# Antibody substitutions against a helix-hairpin-helix protein

The target was a helix-hairpin-helix domain-containing protein from Dysosmobacter sp., possibly a single domain of it, and the binder was an antibody Fv. All structures and binding effects here were computed, and none has been tested experimentally.

Target: MGKRIAAVMEALGIRQVSDLVGRDPEELYRQECLLKGFQEDRCALYVWRTAVYYAEHPEPEAEKLKWWHWKDRPYPPAKEGEQP

Starting design: VH: EVKLLESGPGLVQPSQTLSLTCTVSGFSLTNYLVSWVRQPPGKGLEWIAAIWSDGDTYYNSALKSRLSINRDTSKSQVFLKMNSLQTEDTAIYFCTRGGGGSPLYYWGPGTMVTVSS VL: DIQMTQSPPSLSASLGDKVTITCQASQDILLVLAWYQQKPGKAPRQLIRYASRLALGTPSRFSGSGSGRDFSFSISNVASEDIASYYCLQIFSDLTFGAGTKLEIK

The two are predicted to dock like this:
Amino acid sequence: MGKRIAAVMEALGIRQVSDLVGRDPEELYRQECLLKGFQEDRCALYVWRTAVYYAEHPEPEAEKLKWWHWKDRPYPPAKEGEQP
Amino acid sequence: EVKLLESGPGLVQPSQTLSLTCTVSGFSLTNYLVSWVRQPPGKGLEWIAAIWSDGDTYYNSALKSRLSINRDTSKSQVFLKMNSLQTEDTAIYFCTRGGGGSPLYYWGPGTMVTVSS
Amino acid sequence: DIQMTQSPPSLSASLGDKVTITCQASQDILLVLAWYQQKPGKAPRQLIRYASRLALGTPSRFSGSGSGRDFSFSISNVASEDIASYYCLQIFSDLTFGAGTKLEIK
Repeated sequence: MGKRIAAVMEALGIRQVSDLVGRDPEELYRQECLLKGFQEDRCALYVWRTAVYYAEHPEPEAEKLKWWHWKDRPYPPAKEGEQP
Repeated sequence: EVKLLESGPGLVQPSQTLSLTCTVSGFSLTNYLVSWVRQPPGKGLEWIAAIWSDGDTYYNSALKSRLSINRDTSKSQVFLKMNSLQTEDTAIYFCTRGGGGSPLYYWGPGTMVTVSS
Repeated sequence: DIQMTQSPPSLSASLGDKVTITCQASQDILLVLAWYQQKPGKAPRQLIRYASRLALGTPSRFSGSGSGRDFSFSISNVASEDIASYYCLQIFSDLTFGAGTKLEIK
């Protein structure tokens, strides 16, 4: 994680895990890409989903801490009328 | 060397559709965000639309109903269409690319579009 | 939609002055704000990113500060090459420019 990533996290107001509570991973990914000036690999989005899940769950499930769990699964989970 | 060059019709009539092309060189459209920004004469800047490296599109919500952004990655071109032109759409239209820690880092010279009957 | 209120719309300064431009966002945008300079007849250029960090090639007499909803941009020791319009840009949601501030040297 280089200086550029640390500056982006600071710009997004993220200094500790509790700052992720209530954040939208899709928005964080979009904002990261805009701040950097290029689009990150989609894996970065899956990592954001993992990080926000972790921050919001005091006793997280081990499977859900793996970023690839979130490859085809949004966080938070899909609402009524959206894909599961 | 990164370059962006806008081209368009110059003069169009109200109610017609604007078609603009941004031709890029020095990079692949599949790697960078490209945006359109306009500036009415003597006035400020307004972001219009963007197309991401994966082809996802974003539009200024106030203009979204009249806009379409597309691209041809094999020809290194990004296209902007704006329907239902009005005189208020008269502006210089810039094409931009992200980089350097900015979504709007490299800029073309812009192309003037005048909407007049 | 996030609105950016930029003040003042114009400034007249003497060489060597310090000038300050402000932007206020209609909602909290954290530090997700940049400042752009546009010289007459030219495309804009980013001077400051992330509210306070100088972009590559930005002279140190330029500075930015603020967070949340209230942001400031300053030029110390104003020079003739600083004749330009200046814009804030929020990139938190959509991209919204402030209305701009035209700087003239008297």

Heavy- and light-chain residues carry the prefixes H: and L:, numbered sequentially along each chain; target residues have no prefix.

In the starting model, the light chain covered helical residues A7, E10, A11, L12, Q31 and L35. H:P103, L:I91 and L:L95 gathered around L34. CDR-H2 spanned R30 to Q39, with H:W52 against C33, L34 and Q39, while the CDR-H3 backbone hydrogen-bonded to K36 and G37.

Design 1. H:Y58A/H:G98P/H:G100Y/L:L31I changed four positions. H:Y58 had hydrogen-bonded to R30, L:L31 had touched E10 and A11, and the two CDR-H3 glycines had made little or no contact. The variant was predicted to associate less readily than the starting design, which remained the running best. Its placement was too uncertain to reveal which substitution mattered.

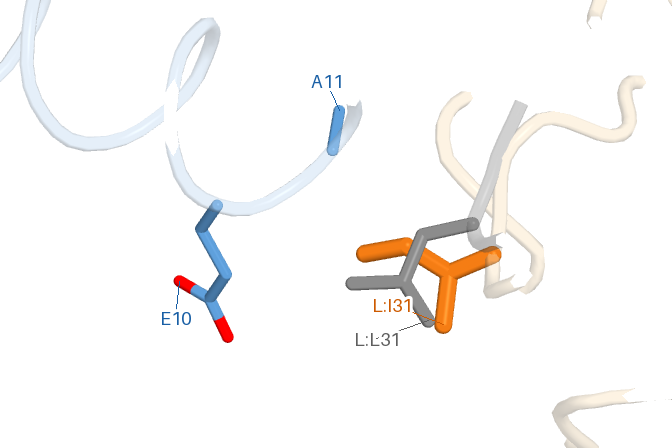
L:L31I beside E10 and A11, with the old side chain gray, the new one orange and target residues blue. In every panel, a dashed line is a polar contact in that particular model; a bond that most other predictions lack is treated as absent in the text.

Design 2. L:L30Y replaced a CDR-L1 leucine that had rested against L12. It made for a far better predicted binder and became the running best. The tyrosine kept L12 and reached loop residues G13 and R23, although heavy-chain contacts with K36, G37 and F38 fell away. The broad ring probably covered surface that leucine could not.

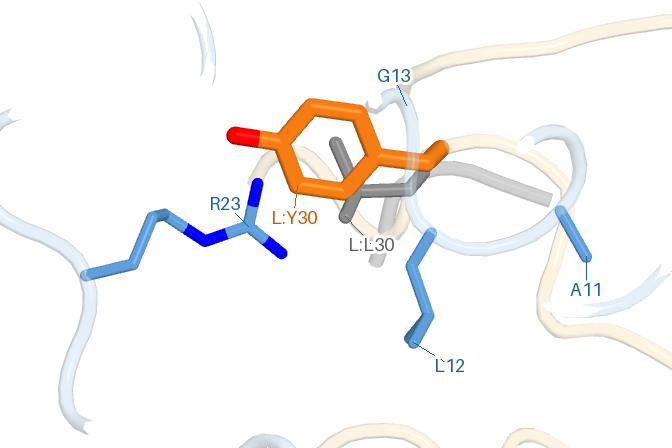
L:L30Y with A11, L12, G13 and R23.

Design 3. L:Y50I/L:L95G replaced a CDR-L2 tyrosine that had touched A7 and L35 and hydrogen-bonded to the L35 backbone, along with a CDR-L3 leucine lying against L34. Modelled binding was looser than in the running best. Isoleucine touched only A11, and glycine made no lasting contact. Lost hydrophobic cover and the missing hydrogen bond may both have contributed.

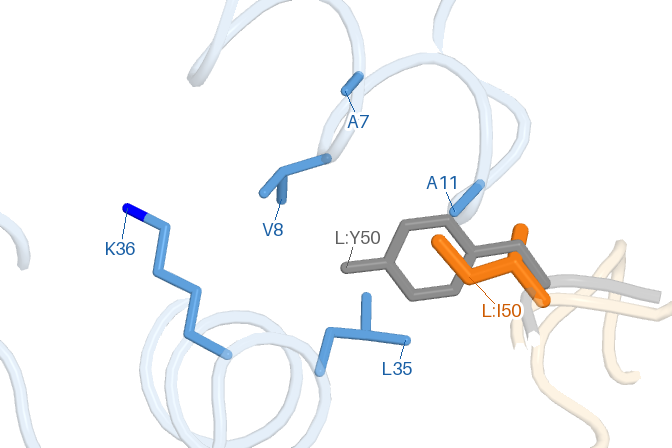
L:Y50I with A7, V8, A11, L35 and K36.

Design 4. H:L33S/H:S53A/H:Y58D/H:S102H altered all three heavy-chain CDRs. H:S53 had hydrogen-bonded to Q39, H:Y58 had engaged R30 and L34, and the other two had only grazed the target. The variant was expected to bind far worse. No reliable arrangement emerged, so whether aspartate could pair with R30 stayed unknown.

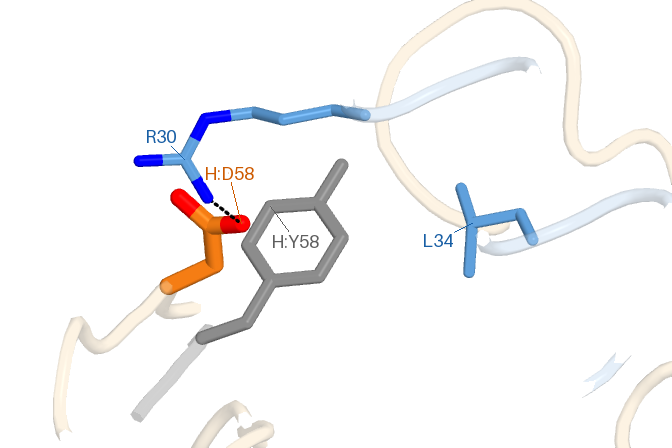
H:Y58D beside R30 and L34.

Design 5. H:L33A/H:Y58M/H:P103T/L:I91R replaced a leucine skimming G37 and three residues contacting L34, of which L:I91 also met L35. Predicted affinity fell sharply, and the complex could not be modelled with confidence. A charged arginine seems ill suited to those two target leucines, but its effect was not isolated.

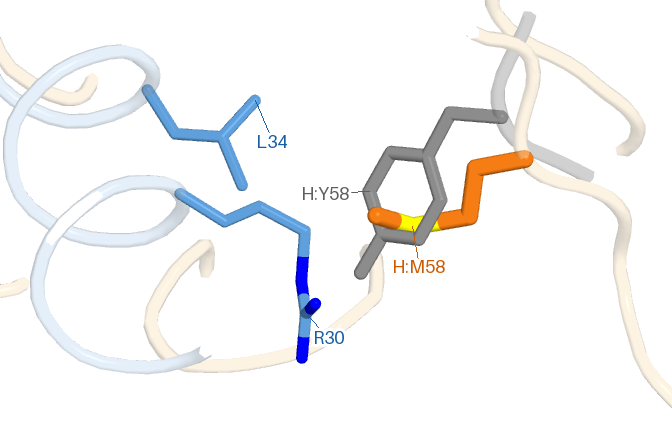
H:Y58M, overlaid on the earlier design's pose, with R30 and L34.

Design 6. H:G99D/L:R53Y changed a CDR-H3 glycine that had brushed G37 and a CDR-L2 arginine that had brushed A7 and E10. The variant was predicted to associate far less readily. Aspartate only grazed R4 and K36, and tyrosine only grazed E10. These faint contacts did not explain the drop, though lost glycine flexibility or lost positive charge near E10 might.

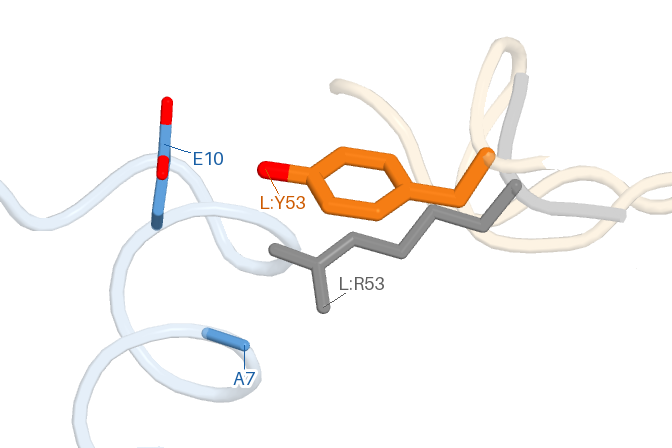
L:R53Y near A7 and E10.

Design 7. L:Y50W enlarged the ring that had lain against A7 and L35. It made for an essentially unchanged binder in the prediction and was not carried forward. Tryptophan added V8 and A11 and kept the hydrogen bond to the L35 backbone, which its ring NH can donate. It apparently did the tyrosine's job, with no clear reward for extra contact.

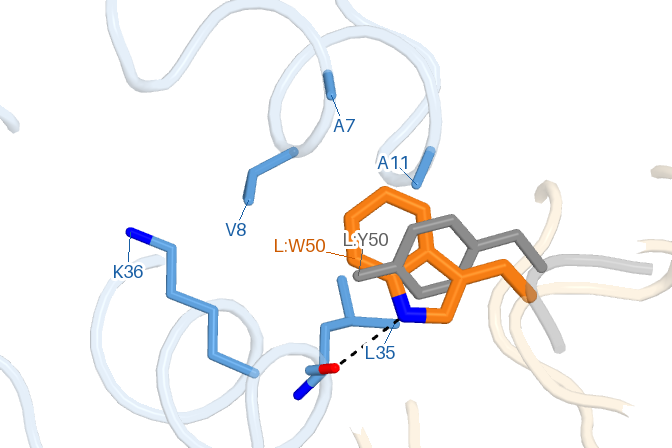
L:Y50W with A7, V8, A11, L35 and K36.

Design 8. H:Y58V/H:G101F/L:Y50F/L:R53L replaced the tyrosines hydrogen-bonded to R30 and L35, a glycine skimming L35 and K36, and the arginine near E10. Computed binding was far looser. H:F101 reached R4, L35 and K36, but H:V58 and L:L53 lost touch with the target. L:F50 met A11 and L35 but lacked a hydrogen-bond donor on its ring. The new hydrophobic contact probably could not offset these losses.

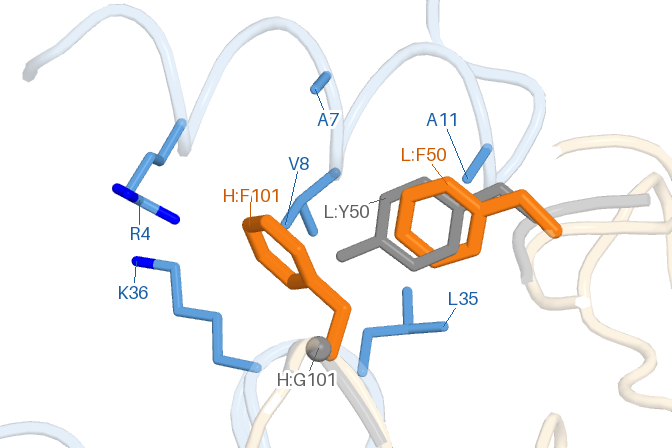
L:Y50F and H:G101F with R4, A7, V8, A11, L35 and K36.

Design 9. H:G99P/L:Y30F changed the glycine near G37 and the tyrosine covering L12, G13 and R23. The variant was expected to bind far worse and had no dependable modelled position. Proline restricts the backbone and removes its NH, making it a plausible cause, though the missing tyrosine hydroxyl could not be excluded.

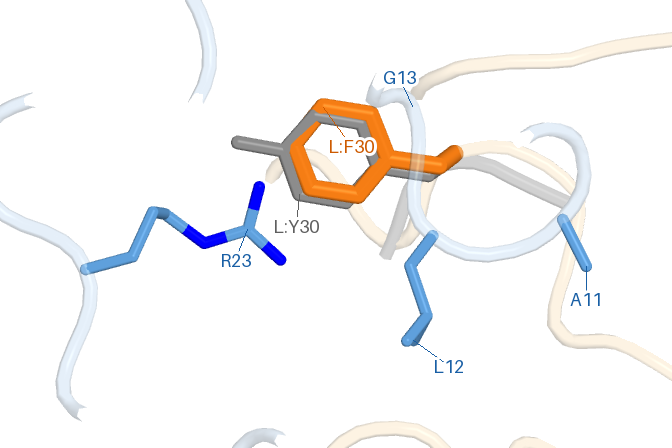
L:Y30F beside A11, L12, G13 and R23.

Design 10. L:Y30H put a smaller ring in place of that same tyrosine. Predicted affinity was neither gained nor lost to any clear degree, and tyrosine stayed. Histidine kept L12 and G13 but not R23, while the H:G99 backbone bond to G37 returned. A ring reaching G13 therefore seemed to matter more than contact with R23.

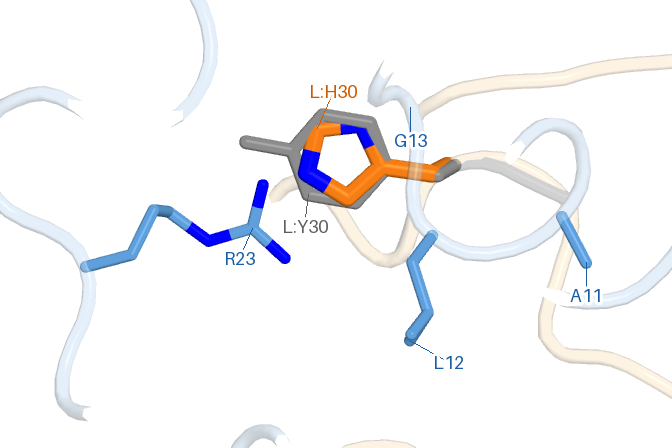
L:Y30H with A11, L12, G13 and R23.

Design 11. H:G98V added a branched side chain where a CDR-H3 glycine had scarcely met G37. The variant was predicted to associate less readily. Valine pressed against G37, but H:D54 lost some of its hold on Q39, and L:L95 left L34. The added bulk may have nudged the binder away from more useful contacts.

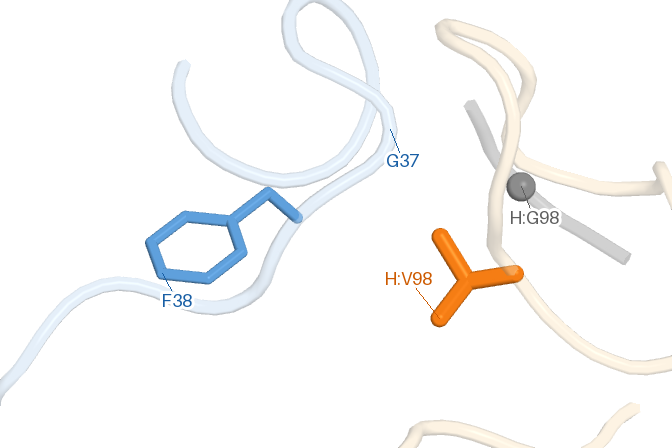
H:G98V beside G37 and F38.

Design 12. H:L33I/L:L31Q replaced a CDR-H1 leucine grazing G37 and a CDR-L1 leucine touching E10 and A11. The pair made for a better predicted binder and became the running best. Isoleucine settled against F38, and glutamine kept the contact and backbone hydrogen bond with A11. H:W52 gained R30, while H:Y58 lost its hydrogen bond there. Hydrophobic contact with F38 or a polar side chain near E10 could have helped; neither was tested alone.

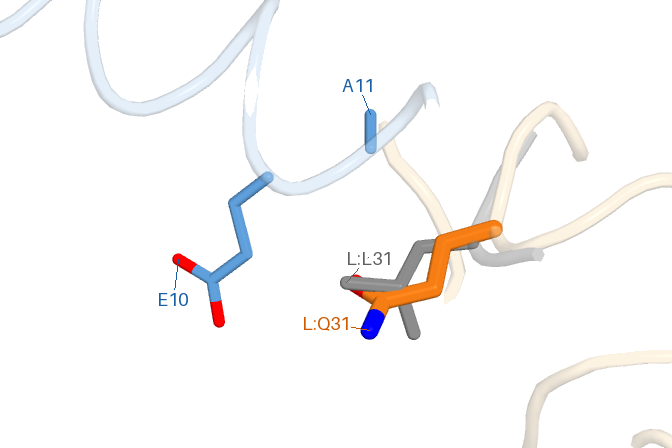
L:L31Q beside E10 and A11.

Design 13. L:Y50L/L:F92A removed two rings: the tyrosine, by then covering A7, V8, A11 and L35, and a CDR-L3 phenylalanine against Q31. Modelled binding was looser than in the running best. Leucine retained only A11 and L35, without the hydrogen bond, and alanine kept just a backbone bond to Q31. A new salt bridge joined L:D94 to R30, but one between L:R53 and E10 broke. The smaller side chains probably left too much surface uncovered.

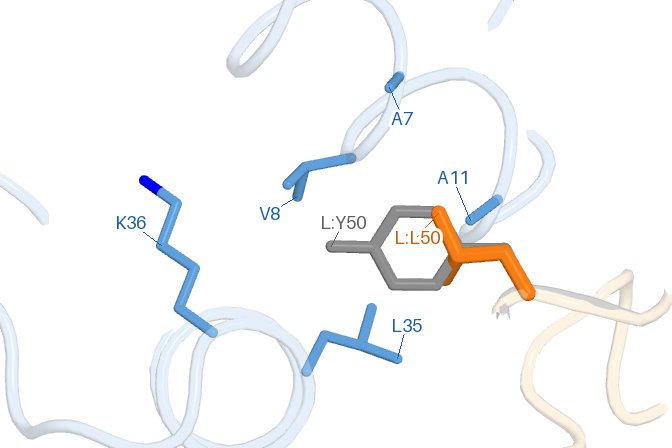
L:Y50L with A7, V8, A11, L35 and K36.

Design 14. H:Y32R/H:I33S/H:D54Q/H:Y58Q replaced a tyrosine skimming G37 and F38, the isoleucine against F38, an aspartate hydrogen-bonded to Q39 and the tyrosine against R30. The variant was expected to bind far worse. Its placement was unreliable, so disruption of several heavy-chain contacts at once was only a plausible explanation.

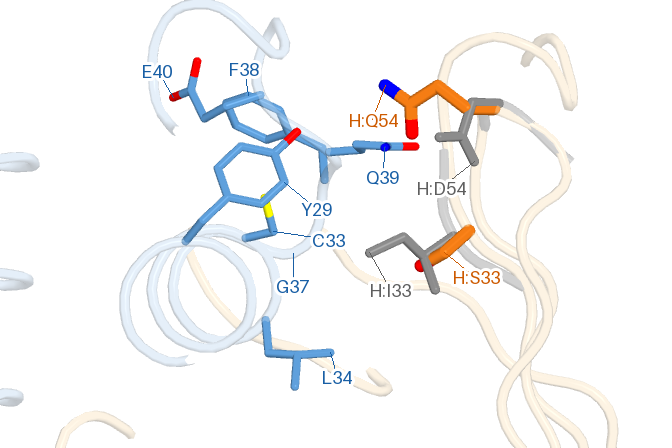
H:D54Q and H:I33S, overlaid on the earlier design's pose, with Y29, C33, L34, G37, F38, Q39 and E40.

Design 15. H:W52T shrank the CDR-H2 tryptophan that had spanned R30, C33, L34 and Q39. Much of the predicted affinity was lost, and no trustworthy complex was obtained. Because this substitution stood alone, it pointed to the tryptophan as an anchor whose broad face threonine probably could not replace.

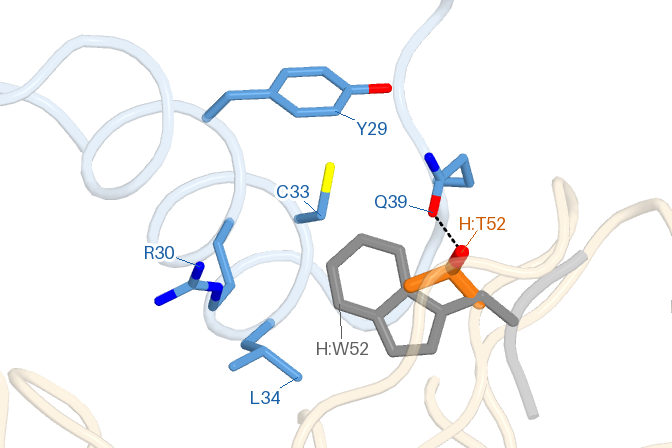
H:W52T with Y29, R30, C33, L34 and Q39.

Design 16. H:Y32N/H:T57K/L:V32A/L:Y50W changed the tyrosine skimming G37 and F38, a CDR-H2 threonine without lasting contact, a CDR-L1 valine touching L12 and L35, and the tyrosine covering A7, V8, A11 and L35. The variant was predicted to associate more readily and became the running best. Tryptophan kept the tyrosine's contacts, alanine only brushed A11 and L35, and neither new heavy-chain residue engaged the target. L:F92 gained L12, while L:R53 lost its salt bridge. Alanine may have made room for neighbouring rings, but L:Y50W alone had been neutral earlier, and no single substitution could be credited.

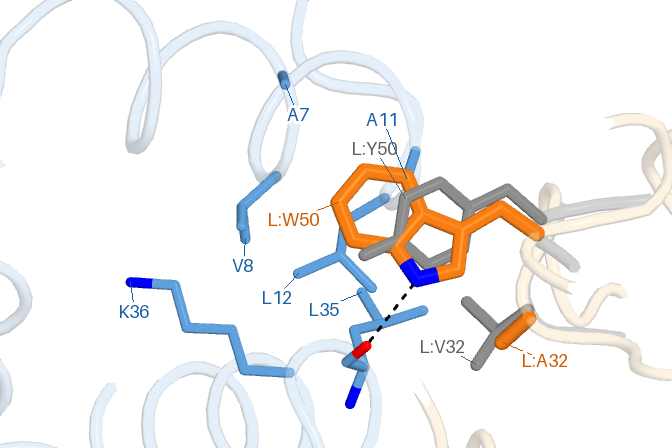
L:Y50W and L:V32A with A7, V8, A11, L12, L35 and K36.

Design 17. H:S53I replaced a CDR-H2 serine that had touched Q39 and bonded to it through the backbone. It made for a worse predicted binder and was not kept. Isoleucine preserved both interactions, and two hydrogen bonds appeared elsewhere, so the contacts did not explain the decline. A bulky nonpolar group may be unwelcome beside glutamine.

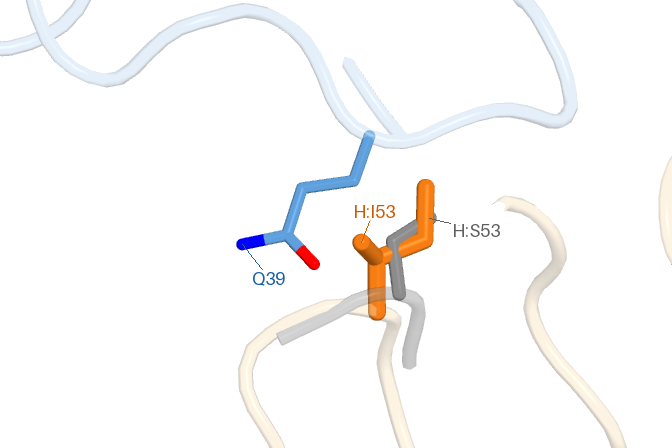
H:S53I beside Q39.

The best overall was design 16, carrying H:Y32N/H:L33I/H:T57K/L:L30Y/L:L31Q/L:V32A/L:Y50W. It was predicted to bind far better than the start, with a confidently modelled interface.

Final design: VH: EVKLLESGPGLVQPSQTLSLTCTVSGFSLTNNIVSWVRQPPGKGLEWIAAIWSDGDKYYNSALKSRLSINRDTSKSQVFLKMNSLQTEDTAIYFCTRGGGGSPLYYWGPGTMVTVSS VL: DIQMTQSPPSLSASLGDKVTITCQASQDIYQALAWYQQKPGKAPRQLIRWASRLALGTPSRFSGSGSGRDFSFSISNVASEDIASYYCLQIFSDLTFGAGTKLEIK

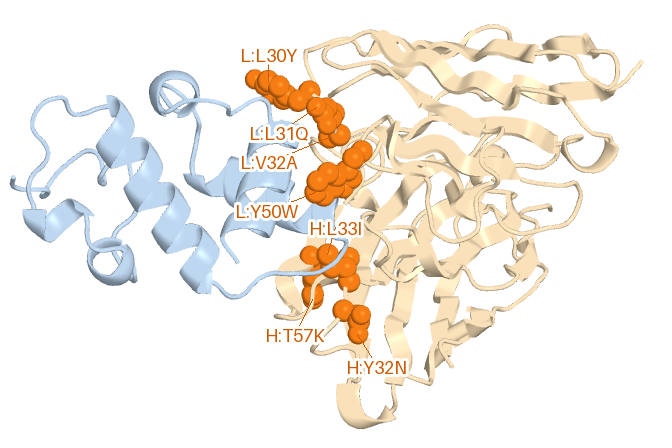
The whole final complex, with the target pale blue, the binder pale orange and side chains that differ from the start as orange spheres.

Against this target, the predictions favored well-placed rings: tyrosine or histidine at L:30 over L12 and G13, tryptophan at H:52 across R30 to Q39, and tyrosine or tryptophan at L:50, covering A7, V8 and A11 while donating a hydrogen bond to the L35 backbone. Small polar residues at H:53 and H:54 suited Q39. With less certainty, since they changed only in combinations, the predictions favored H:Y58 against R30, H:I33 against F38, and nonpolar H:P103, L:I91, L:F92 and L:L95 around L12, L34 and L35. They argued against shrinking H:W52, adding branched bulk at H:53 or H:98 and, more tentatively, replacing the other CDR-H3 glycines or removing the hydrogen-bond donor at L:50.